# Designing a helical minibinder against an EVE domain

The surface covered by this binder was a patch of strands and loops, rich in aromatic side chains and bordered by helices carrying charged ones. It belonged to an EVE domain-containing protein from Gammaproteobacteria. Every structure and binding verdict here was predicted, and none was measured.

The target sequence: MSYTNYPLIKMQDRNYLLSIYPSWHTRLFPESKLHNENPSVIGDVSHTNSIEKVYLTKMAGITSLRPGDNLLIYRTSDGQGPARFRSVATSVCVVQEIRDIREFDSYDKFVNYCGPYSVFDEDELQLLYRKKNYPYIIKFTYNFPLEKRVIRDDIMNITGYNDNDYWGFLKLSDHDFKEIVKLGGVDESFIVN

The starting binder, 94 residues long: SEEEEKEKEINEKKERFREYLKSLEKEYKEIVKSKSEHKEEKLDFLEEQLLYLAFSVKFELKEVKDIMKDFLKYIKERSDKNFGGDEAEEFFNN

Structure prediction before any mutation:
């Protein structure tokens, strides 16, 4: 079960890099210890904070995710230089469930699924539900932050991925995932198996 | 004064936002012209990012909306399908 090891993670050769933009990263992951060099955009940080997080996307690749899959959260460039040096891995999360917004009978059921602690405001949920252009709902736990910067250049050197790949969503081997987490200053005691 | 300090802070945030938005626009245009096999996915992701940026920005700031205007127009001219630019524009107008 995806919660069984919380906050520890289990290696099952199912690890994925998932990109989140800086402003939303701040709102979704107040637990992160890595500084954003381009401070938050004008706007309020959600007062809610929960170990369970919800994110909506149209990325078809995320439909391959399963409960228990490990996510390396990757904060994209802040615009102050090349992505190779300005994008960073920040956190490790574990997938709980993938749903499609179109499965819900009503707006109220969709909102109840997202939960009282989601970072979305009412206006945002209404737009997302009405348009349904970002239909895939990723529900996951926030397991632990990385302690040291691991930039895209480091990840490229570890994985062999390059700038031509789709950095929105990438599969990582167990070996590469562990190397990234270790470089990020996280003790191997957080990993079972 | 406190009022002058707050105004300066707000102006600095506007400038950083403008620079960030220009960097996104530049990246979008570069991807449009590229021969990347992931071109469509990269464009979709940037459009998704624009939606989430719009969610993050509380629009008391007419100038931020104006800066985004040309970028949203460019996206609309290149695509007539569901992308974050259309949702962002609608969100700003409500």
């Amino acid at each position: 079960m995806s919660y069984t090891n919380y906050p520890l993670i289990k290696m099952q050769d199912r690890n994925y890099l998932l990109s989140i933009y800086p402003s939303w990263h701040t709102r979704l992951f107040p637990e992160s210890k890595l500084h954003n060099e381009n401070p938050s955009v004008i706007g309020d940080v959600s007062h809610t904070n929960s170990i369970e997080k919800v994110y909506l996307t149209k990325m078809a690749g995320i439909t391959s995710l399963r409960p228990g899959d490990n996510l390396l959260i990757y904060r994209t460039s802040d615009g102050q230089g090349p992505a190779r040096f300005r994008s960073v891995a920040t956190s490790v999360c574990v997938v709980q469930e993938i749903r499609d917004i179109r499965e819900f009978d009503s707006y109220d059921k969709f909102v109840n699924y997202c939960g009282p602690y989601s970072v979305f405001d009412e206006d945002e949920l209404q737009l997302l539900y009405r348009k349904k252009n970002y239909p895939y709902i990723i529900k996951f736990t926030y397991n632990f932050p990385l302690e040291k910067r691991v930039i895209r250049d480091d990840i490229m050197n570890i994985t062999g991925y390059n700038d031509n790949d789709y950095w929105g969503f990438l599969k990582l081997s167990d070996h590469d995932f562990k190397e990234i987490v270790k470089l990020g200053g996280v003790d191997e005691s957080f990993i079972v198996n | 004064s406190e009022e002058e300090e707050k105004e300066k802070e707000i102006n600095e945030k506007k400038e950083r936002f403008r620079e960030y938005l220009k960097s996104l626009e530049k990246e979008y245009k570069e991807i449009v012209k590229s021969k990347s096999e992931h071109k469509e996915e990269k464009l979709d992701f940037l459009e998704e990012q624009l939606l989430y940026l719009a969610f993050s920005v509380k629009f008391e700031l007419k100038e931020v909306k104006d800066i985004m205007k040309d970028f949203l127009k460019y996206i609309k001219e290149r695509s007539d399908k569901n992308f974050g630019g259309d949702e962002a524009e609608e969100f700003f107008n409500n």

The binder's second helix lay across the patch, setting Phe45, Tyr52 and Phe55 against the target, while its first and fourth helices touched the margins. Each design was built from the current lead, initially this starting binder, and compared with it.

## The rim and the flanking helices

Design 1, Arg16→Trp + Glu41→Ile + Glu90→Asp, ranked far worse. No reliable complex emerged. Arg16, in helix 1, had only grazed target Asn38. Glu41, in helix 2, had rested on target Tyr166, and Glu90, in helix 4, had paired with target Arg130 and Lys131. Two greasy side chains at formerly charged sites may have been unwelcome, but the edits could not be separated.

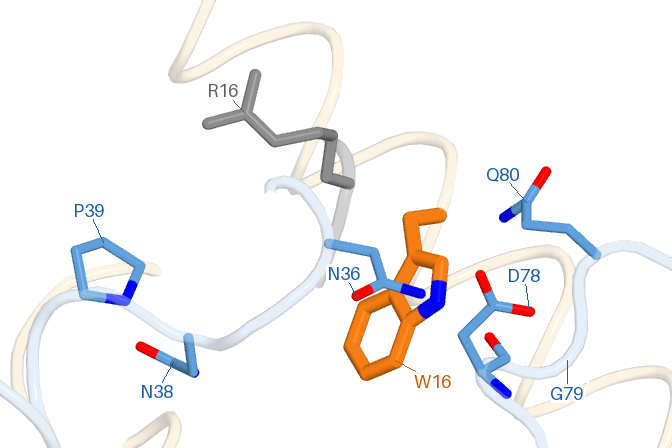
Arg16→Trp near target Asn38 and Asp78, with the old side chain gray, the new one orange and target residues blue. These views use one predicted model apiece and draw its polar contacts as dashes; only those that persist from model to model count as bonds in the text.

Design 2, Glu41→Val + Leu46→Ile + Leu51→Tyr, was strongly disfavored by the calculation. The two leucines, both in helix 2, had touched target Tyr21 and Tyr134, respectively. The model now found no convincing placement. Valine and isoleucine branch close to the backbone, which may have unsettled the helix.

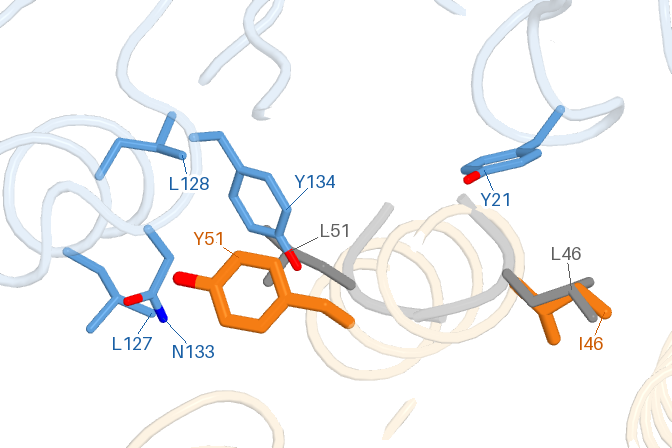
Leu51→Tyr and Leu46→Ile with target Tyr21, Leu127 and Tyr134.

Design 3, Tyr20→Glu + Ser23→Ala + Glu87→Ser, ranked better and became the current lead. In helix 1, Tyr20 had leaned on target Asp78, whereas Glu20 lay against target Tyr21 and hydrogen-bonded to it. Ala23, like the serine, only brushed target Gly79. In helix 4, Ser87 gave up target Lys131 but kept its contact with target Leu127 and its bond to target Asn133.

Elsewhere, binder Ser36 gained a hydrogen bond to the backbone of target Asn164, and binder Gln49 gained one to target Thr76, while binder Phe17 left target Val41. The new polar contacts plausibly helped, though no edit could claim sole credit.

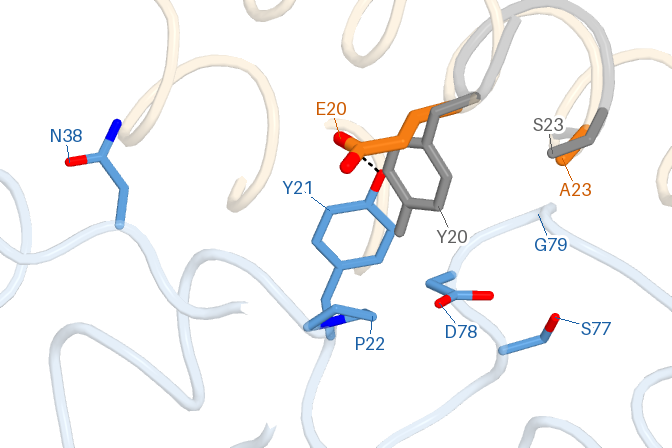
Tyr20→Glu and Ser23→Ala beside target Tyr21, Asp78 and Gly79.

## The central helix and its neighbors

With Glu19→Phe + His38→Phe + Gln49→Phe, design 4 was much less likely to bind, by the model. Its position on the target became uncertain. Glu19, in helix 1, had no lasting contact, and the loop residue His38 had met target Asp165 and Tyr166. Phenylalanine at 49, in helix 2, could not supply glutamine's bond to target Thr76, one possible cost.

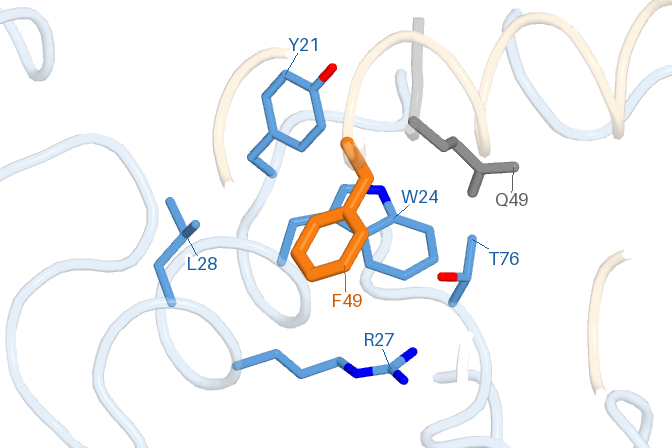
Gln49→Phe among target Tyr21, Trp24 and Thr76.

Design 5, Glu41→Ile + Glu48→Leu + Gly84→Tyr, ranked far below the current lead. It gave no dependable complex. Glu48, midway along helix 2, had hydrogen-bonded to target Tyr55, Thr57 and the backbone of Lys58. A leucine side chain could make none of those bonds, making it a natural suspect, although position 41 and the loop glycine had also changed.

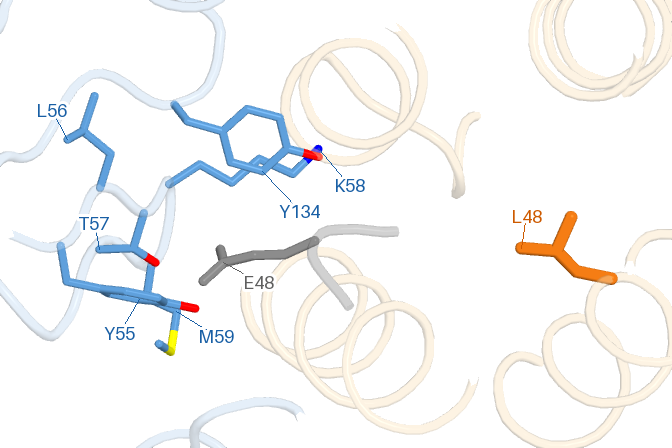
Glu48→Leu laid onto the earlier design's pose, beside target Tyr55, Thr57 and Lys58.

Design 6, Glu48→Gln + Leu51→Phe + Ser56→Asp, ranked worse. Gln48 kept the bonds to target Tyr55 and Thr57, but its backbone partner switched from target Lys58 to Leu56. Phe51 reached beyond target Tyr134 to Leu127, Leu128 and Asn133. Farther along helix 2, Asp56 traded a hydrogen bond with target Ser23 for a salt bridge with target Arg27. However, binder Glu20 and Gln49 lost their hydrogen bonds, and binder Leu53 left target Tyr21. Those losses may have outweighed the local gains.

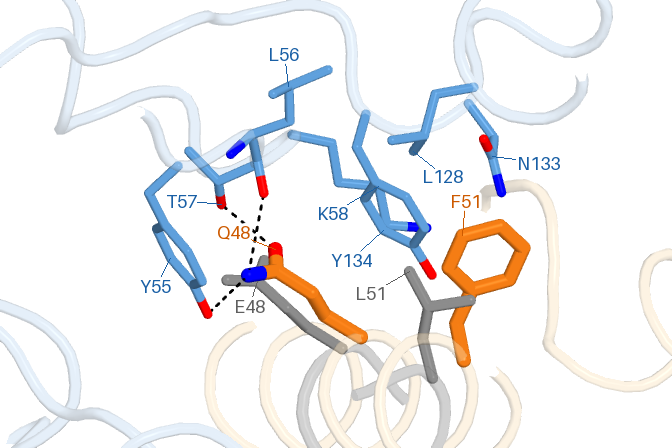
Glu48→Gln and Leu51→Phe near target Tyr55, Thr57, Leu128 and Tyr134.

The calculation heavily disfavored design 7, Glu20→Leu + Gln49→Glu + Ser87→Glu. Leu20 abandoned target Tyr21 and scarcely reached target Asp78. Glu49 still touched target Tyr21 but no longer bonded to Thr76. Glu87 kept the bond to target Asn133 and exchanged target Leu127 for Lys131. Binder Ser36 and Lys42 both released the backbone of target Asn164. Fresh packing around target Tyr21 apparently could not replace these hydrogen bonds.

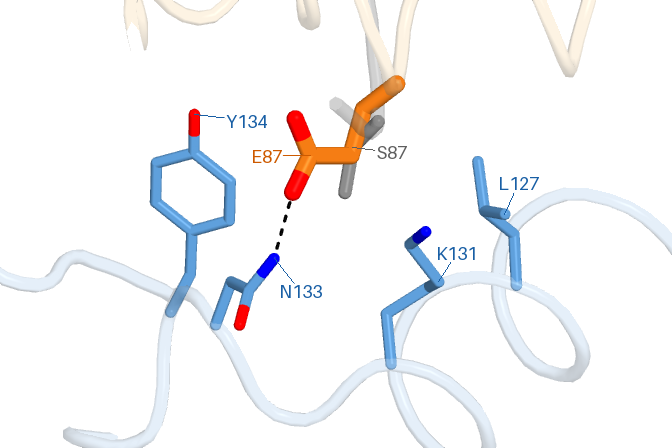
Ser87→Glu beside target Leu127, Lys131 and Asn133.

Design 8, Glu47→Trp + Leu53→Met + Ser87→Met, ranked much worse. The model could not settle on an arrangement. Tryptophan removed the helix 2 charge that had paired with target Lys58, a possible penalty. The methionines put longer, flexible chains where the binder had met target Tyr21 and Asn133.

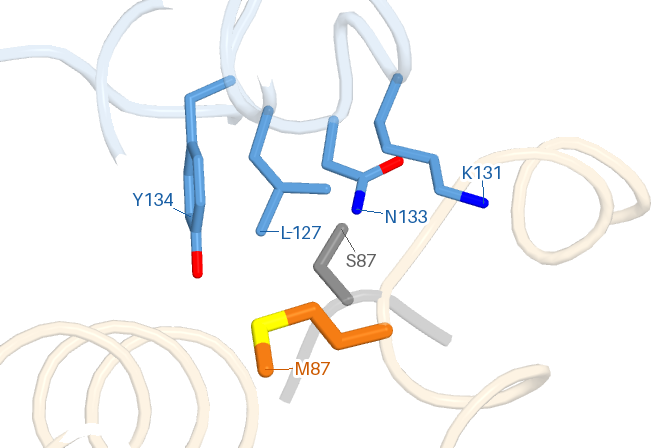
Ser87→Met near target Leu127, Lys131 and Asn133.

Design 9, Ser36→Tyr + Glu47→Asp + Leu53→Val, was far less likely to bind, by the model. Again the placement was unreliable. A bulky ring replaced the small loop residue bonded to target Asn164, while the other edits shortened side chains that had reached target Lys58 and Tyr21. Crowding or lost reach could each have contributed.

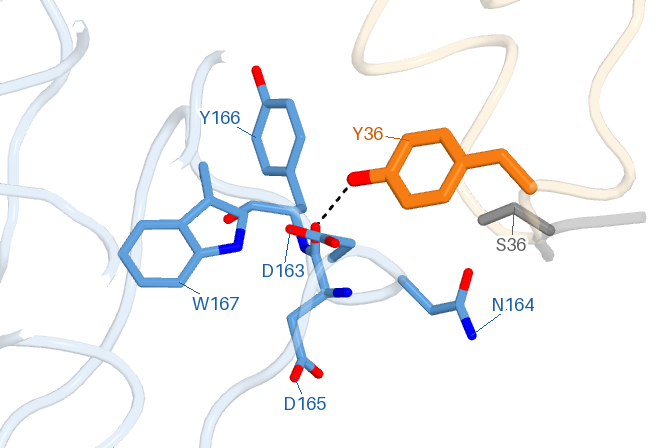
Ser36→Tyr beside target Asp163, Asn164 and Asp165.

## Aromatic contacts and the charged edge

Design 10, Gln49→Trp + Phe55→Arg + Arg78→Gln, ranked far worse. No credible complex was predicted. Phe55 had nestled among target Trp24, Phe120, Glu124, Leu127 and Leu128, a largely nonpolar site that probably suited a charged group poorly. Tryptophan also displaced the glutamine bonded to target Thr76. Arg78, in helix 3, had made no persistent contact.

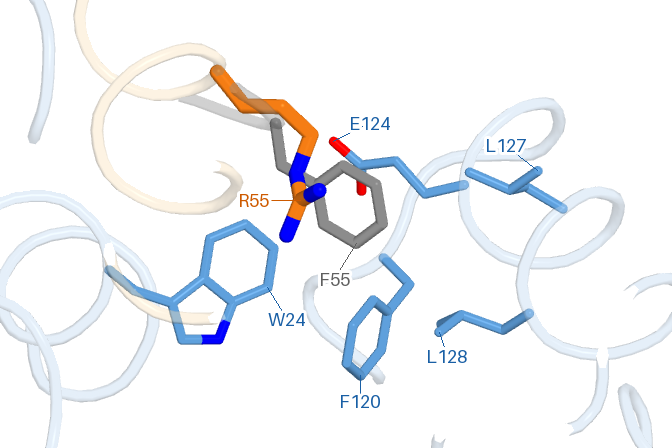
Phe55→Arg laid onto the earlier design's pose, among target Trp24, Phe120 and Leu128.

Design 11, Gly85→Arg + Ser87→Val + Glu90→Asp, was favored by the calculation and became the current lead. All three edits lay in helix 4. Position 85 stayed clear of the target, and Val87 gave up serine's contacts. Asp90 kept the salt bridge with target Lys131 and lost the one with Arg130, but bonded to that arginine through a backbone atom and packed against target Leu127 and Lys131.

Binder Lys58 also gained a salt bridge with target Asp123, and binder Phe59 met target Arg27, while binder Phe91 left target Glu124. This edge may have seated better, or replacing glycine may have steadied the helix. Asp90 had also appeared in design 1, showing how a combination can mask an acceptable edit.

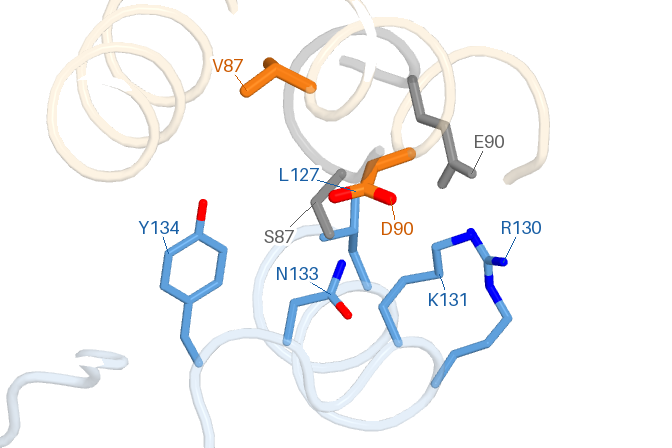
Glu90→Asp and Ser87→Val near target Leu127, Arg130, Lys131 and Asn133.

Design 12, Phe45→Gln + Phe55→Leu + Asp90→Lys, ranked far beneath the new lead. It lacked a trustworthy placement. Phe45 had fitted against target Ser19, Met59, Thr76, Tyr166 and Gly168. Removing both rings probably weakened the packing, and Lys90 would have faced like charges on target Arg130 and Lys131.

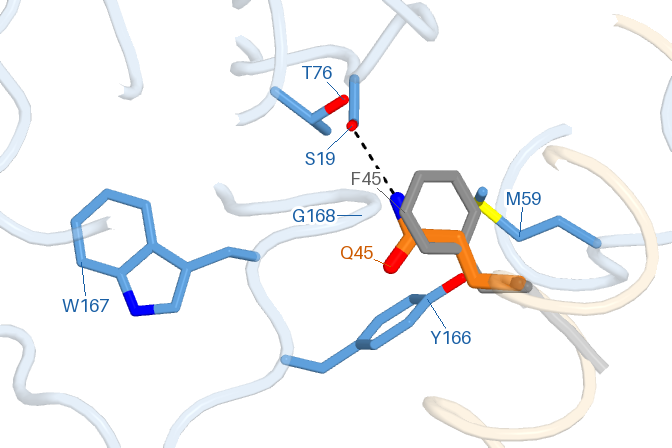
Phe45→Gln among target Ser19, Met59, Thr76 and Tyr166.

By the model, design 13, Glu20→Asp + Glu47→Asp + Phe55→Tyr, was much less likely to bind. These modest changes left no well-defined complex. Asp20 may have been too short for glutamate's bonds, now to target Tyr21 and Ser23, and Tyr55 added a hydroxyl where the binder met target Trp24 and Leu128. Glu47 had by then only skimmed target Tyr134.

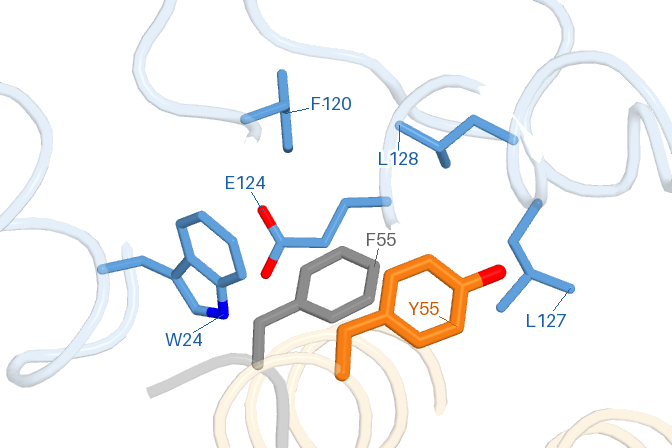
Phe55→Tyr beside target Trp24, Glu124 and Leu128.

## Around the target's tyrosines

Design 14, Glu20→Asn + Ala23→Gln + Leu24→Ile, ranked much worse. In helix 1, Asn20 and Ile24 both lost hold of target Tyr21, while Gln23 still only grazed target Gly79. Binder Lys42 and Gln49 also lost their hydrogen bonds, and binder Phe45 left target Gly168. This suggested that helix 1 helped position the central helix.

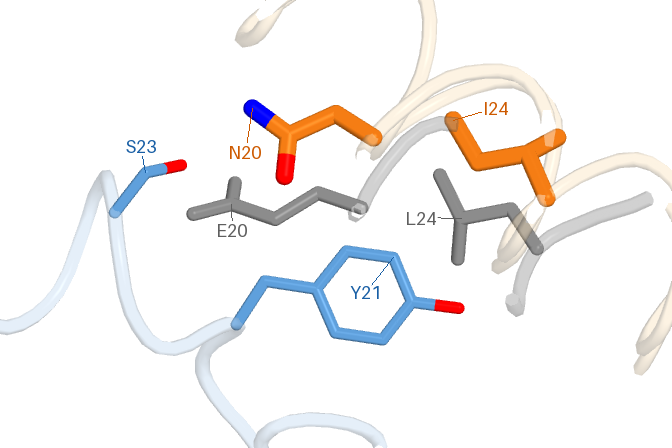
Glu20→Asn and Leu24→Ile near target Tyr21 and Ser23.

Design 15, Phe45→Gln + Glu48→Arg + Asn94→Tyr, was sharply disfavored by the calculation. The prediction offered no firm arrangement. Besides losing the ring at 45, it put a long positive side chain where an acid had bonded to target Tyr55 and Thr57, probably a poor fit. It also replaced the terminal asparagine bonded to target Arg130.

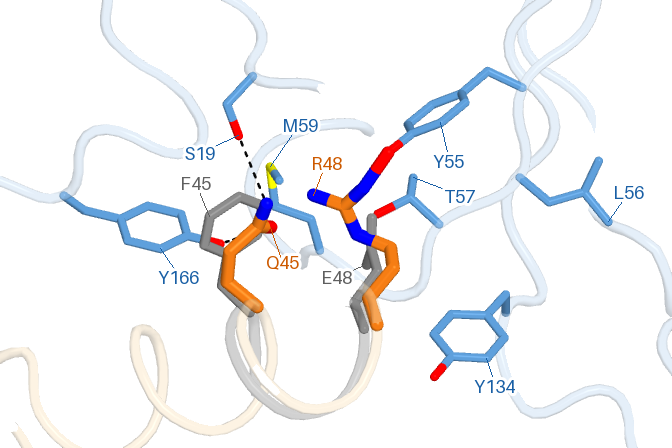
Glu48→Arg and Phe45→Gln with target Tyr55, Thr57, Met59 and Tyr166.

Design 16, Glu48→Ala + Gln49→Ile + Phe59→Leu, ranked far worse. Its placement was unresolved. Two adjacent side chains could no longer hydrogen-bond to target Tyr55, Thr57 and Thr76, a plausible cause. Late in helix 2, the ring resting on target Arg27 was gone too.

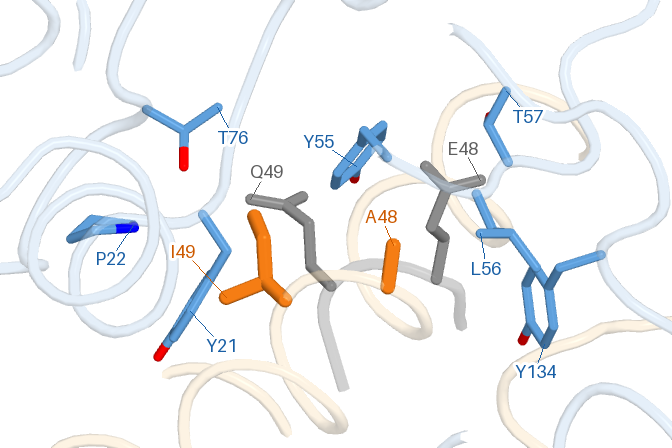
Glu48→Ala and Gln49→Ile laid onto the earlier design's pose, near target Tyr21, Tyr55, Thr57 and Thr76.

Design 17, Glu41→Phe + Leu53→Arg + Asp90→Ile, was far less likely to bind, by the model. No reliable complex appeared. Phe41 offered a ring to target Tyr166, but Arg53 brought charge to a nonpolar contact with target Tyr21, and Ile90 could not pair with target Lys131. The contacts did not reveal which mattered most.

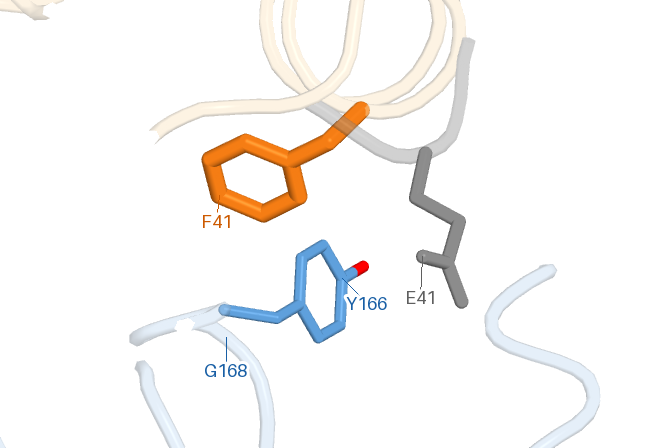
Glu41→Phe beside target Tyr166 and Gly168.

Design 18, His38→Pro + Glu48→Arg + Phe59→Tyr, ranked far below the current lead. The model could not place it convincingly. Proline may have distorted the loop facing target Asp165 and Tyr166, and arginine again replaced the hydrogen-bonding acid at 48. Tyr59 added a hydroxyl to the ring that had met target Arg27.

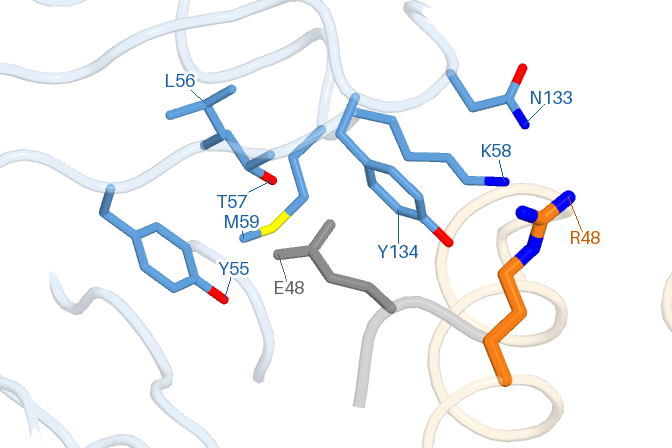
Glu48→Arg laid onto the earlier design's pose, near target Tyr55, Thr57 and Lys58.

## What this surface asks of a binder

Design 11 was the best overall, ranking far better than the start, with a confidently predicted interface. It carried Tyr20→Glu + Ser23→Ala + Gly85→Arg + Glu87→Val + Glu90→Asp.

Its sequence: SEEEEKEKEINEKKERFREELKALEKEYKEIVKSKSEHKEEKLDFLEEQLLYLAFSVKFELKEVKDIMKDFLKYIKERSDKNFGRDVAEDFFNN

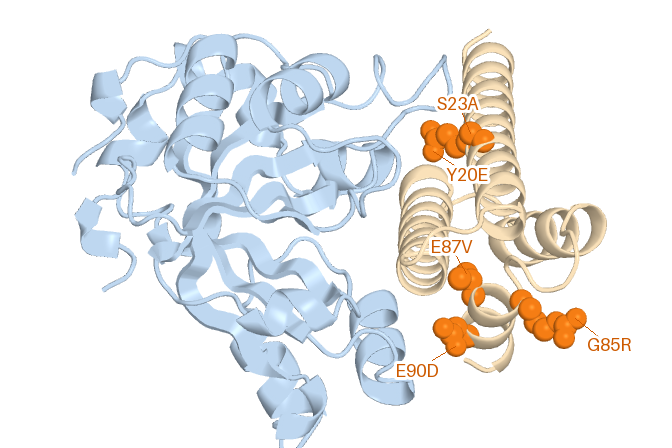
The whole final complex, with the target pale blue, the binder pale orange and side chains that differ from the start as orange spheres.

Because edits always came in groups, preferences at single positions remained inferences. The predictions favored a central helix with phenylalanine at 45 against target Met59 and Tyr166, and at 55 against target Trp24 and Leu128. Between them, Tyr52, which was never varied, packed against target Trp24, Tyr55 and Phe120. The polar center favored Glu48 for target Tyr55 and Thr57, and Gln49 for target Thr76.

At the margins, the predictions favored Glu20 and leucines at 24 and 53 around target Tyr21, His38 and Glu41 beside target Tyr166, and an acid at 90 facing target Lys131. Position 87 needed no direct contact. They disfavored combinations that replaced the central phenylalanines, shortened Glu20, removed the acid at 90, or traded the hydrogen-bonding side chains at 48 and 49 for greasy or bulky ones.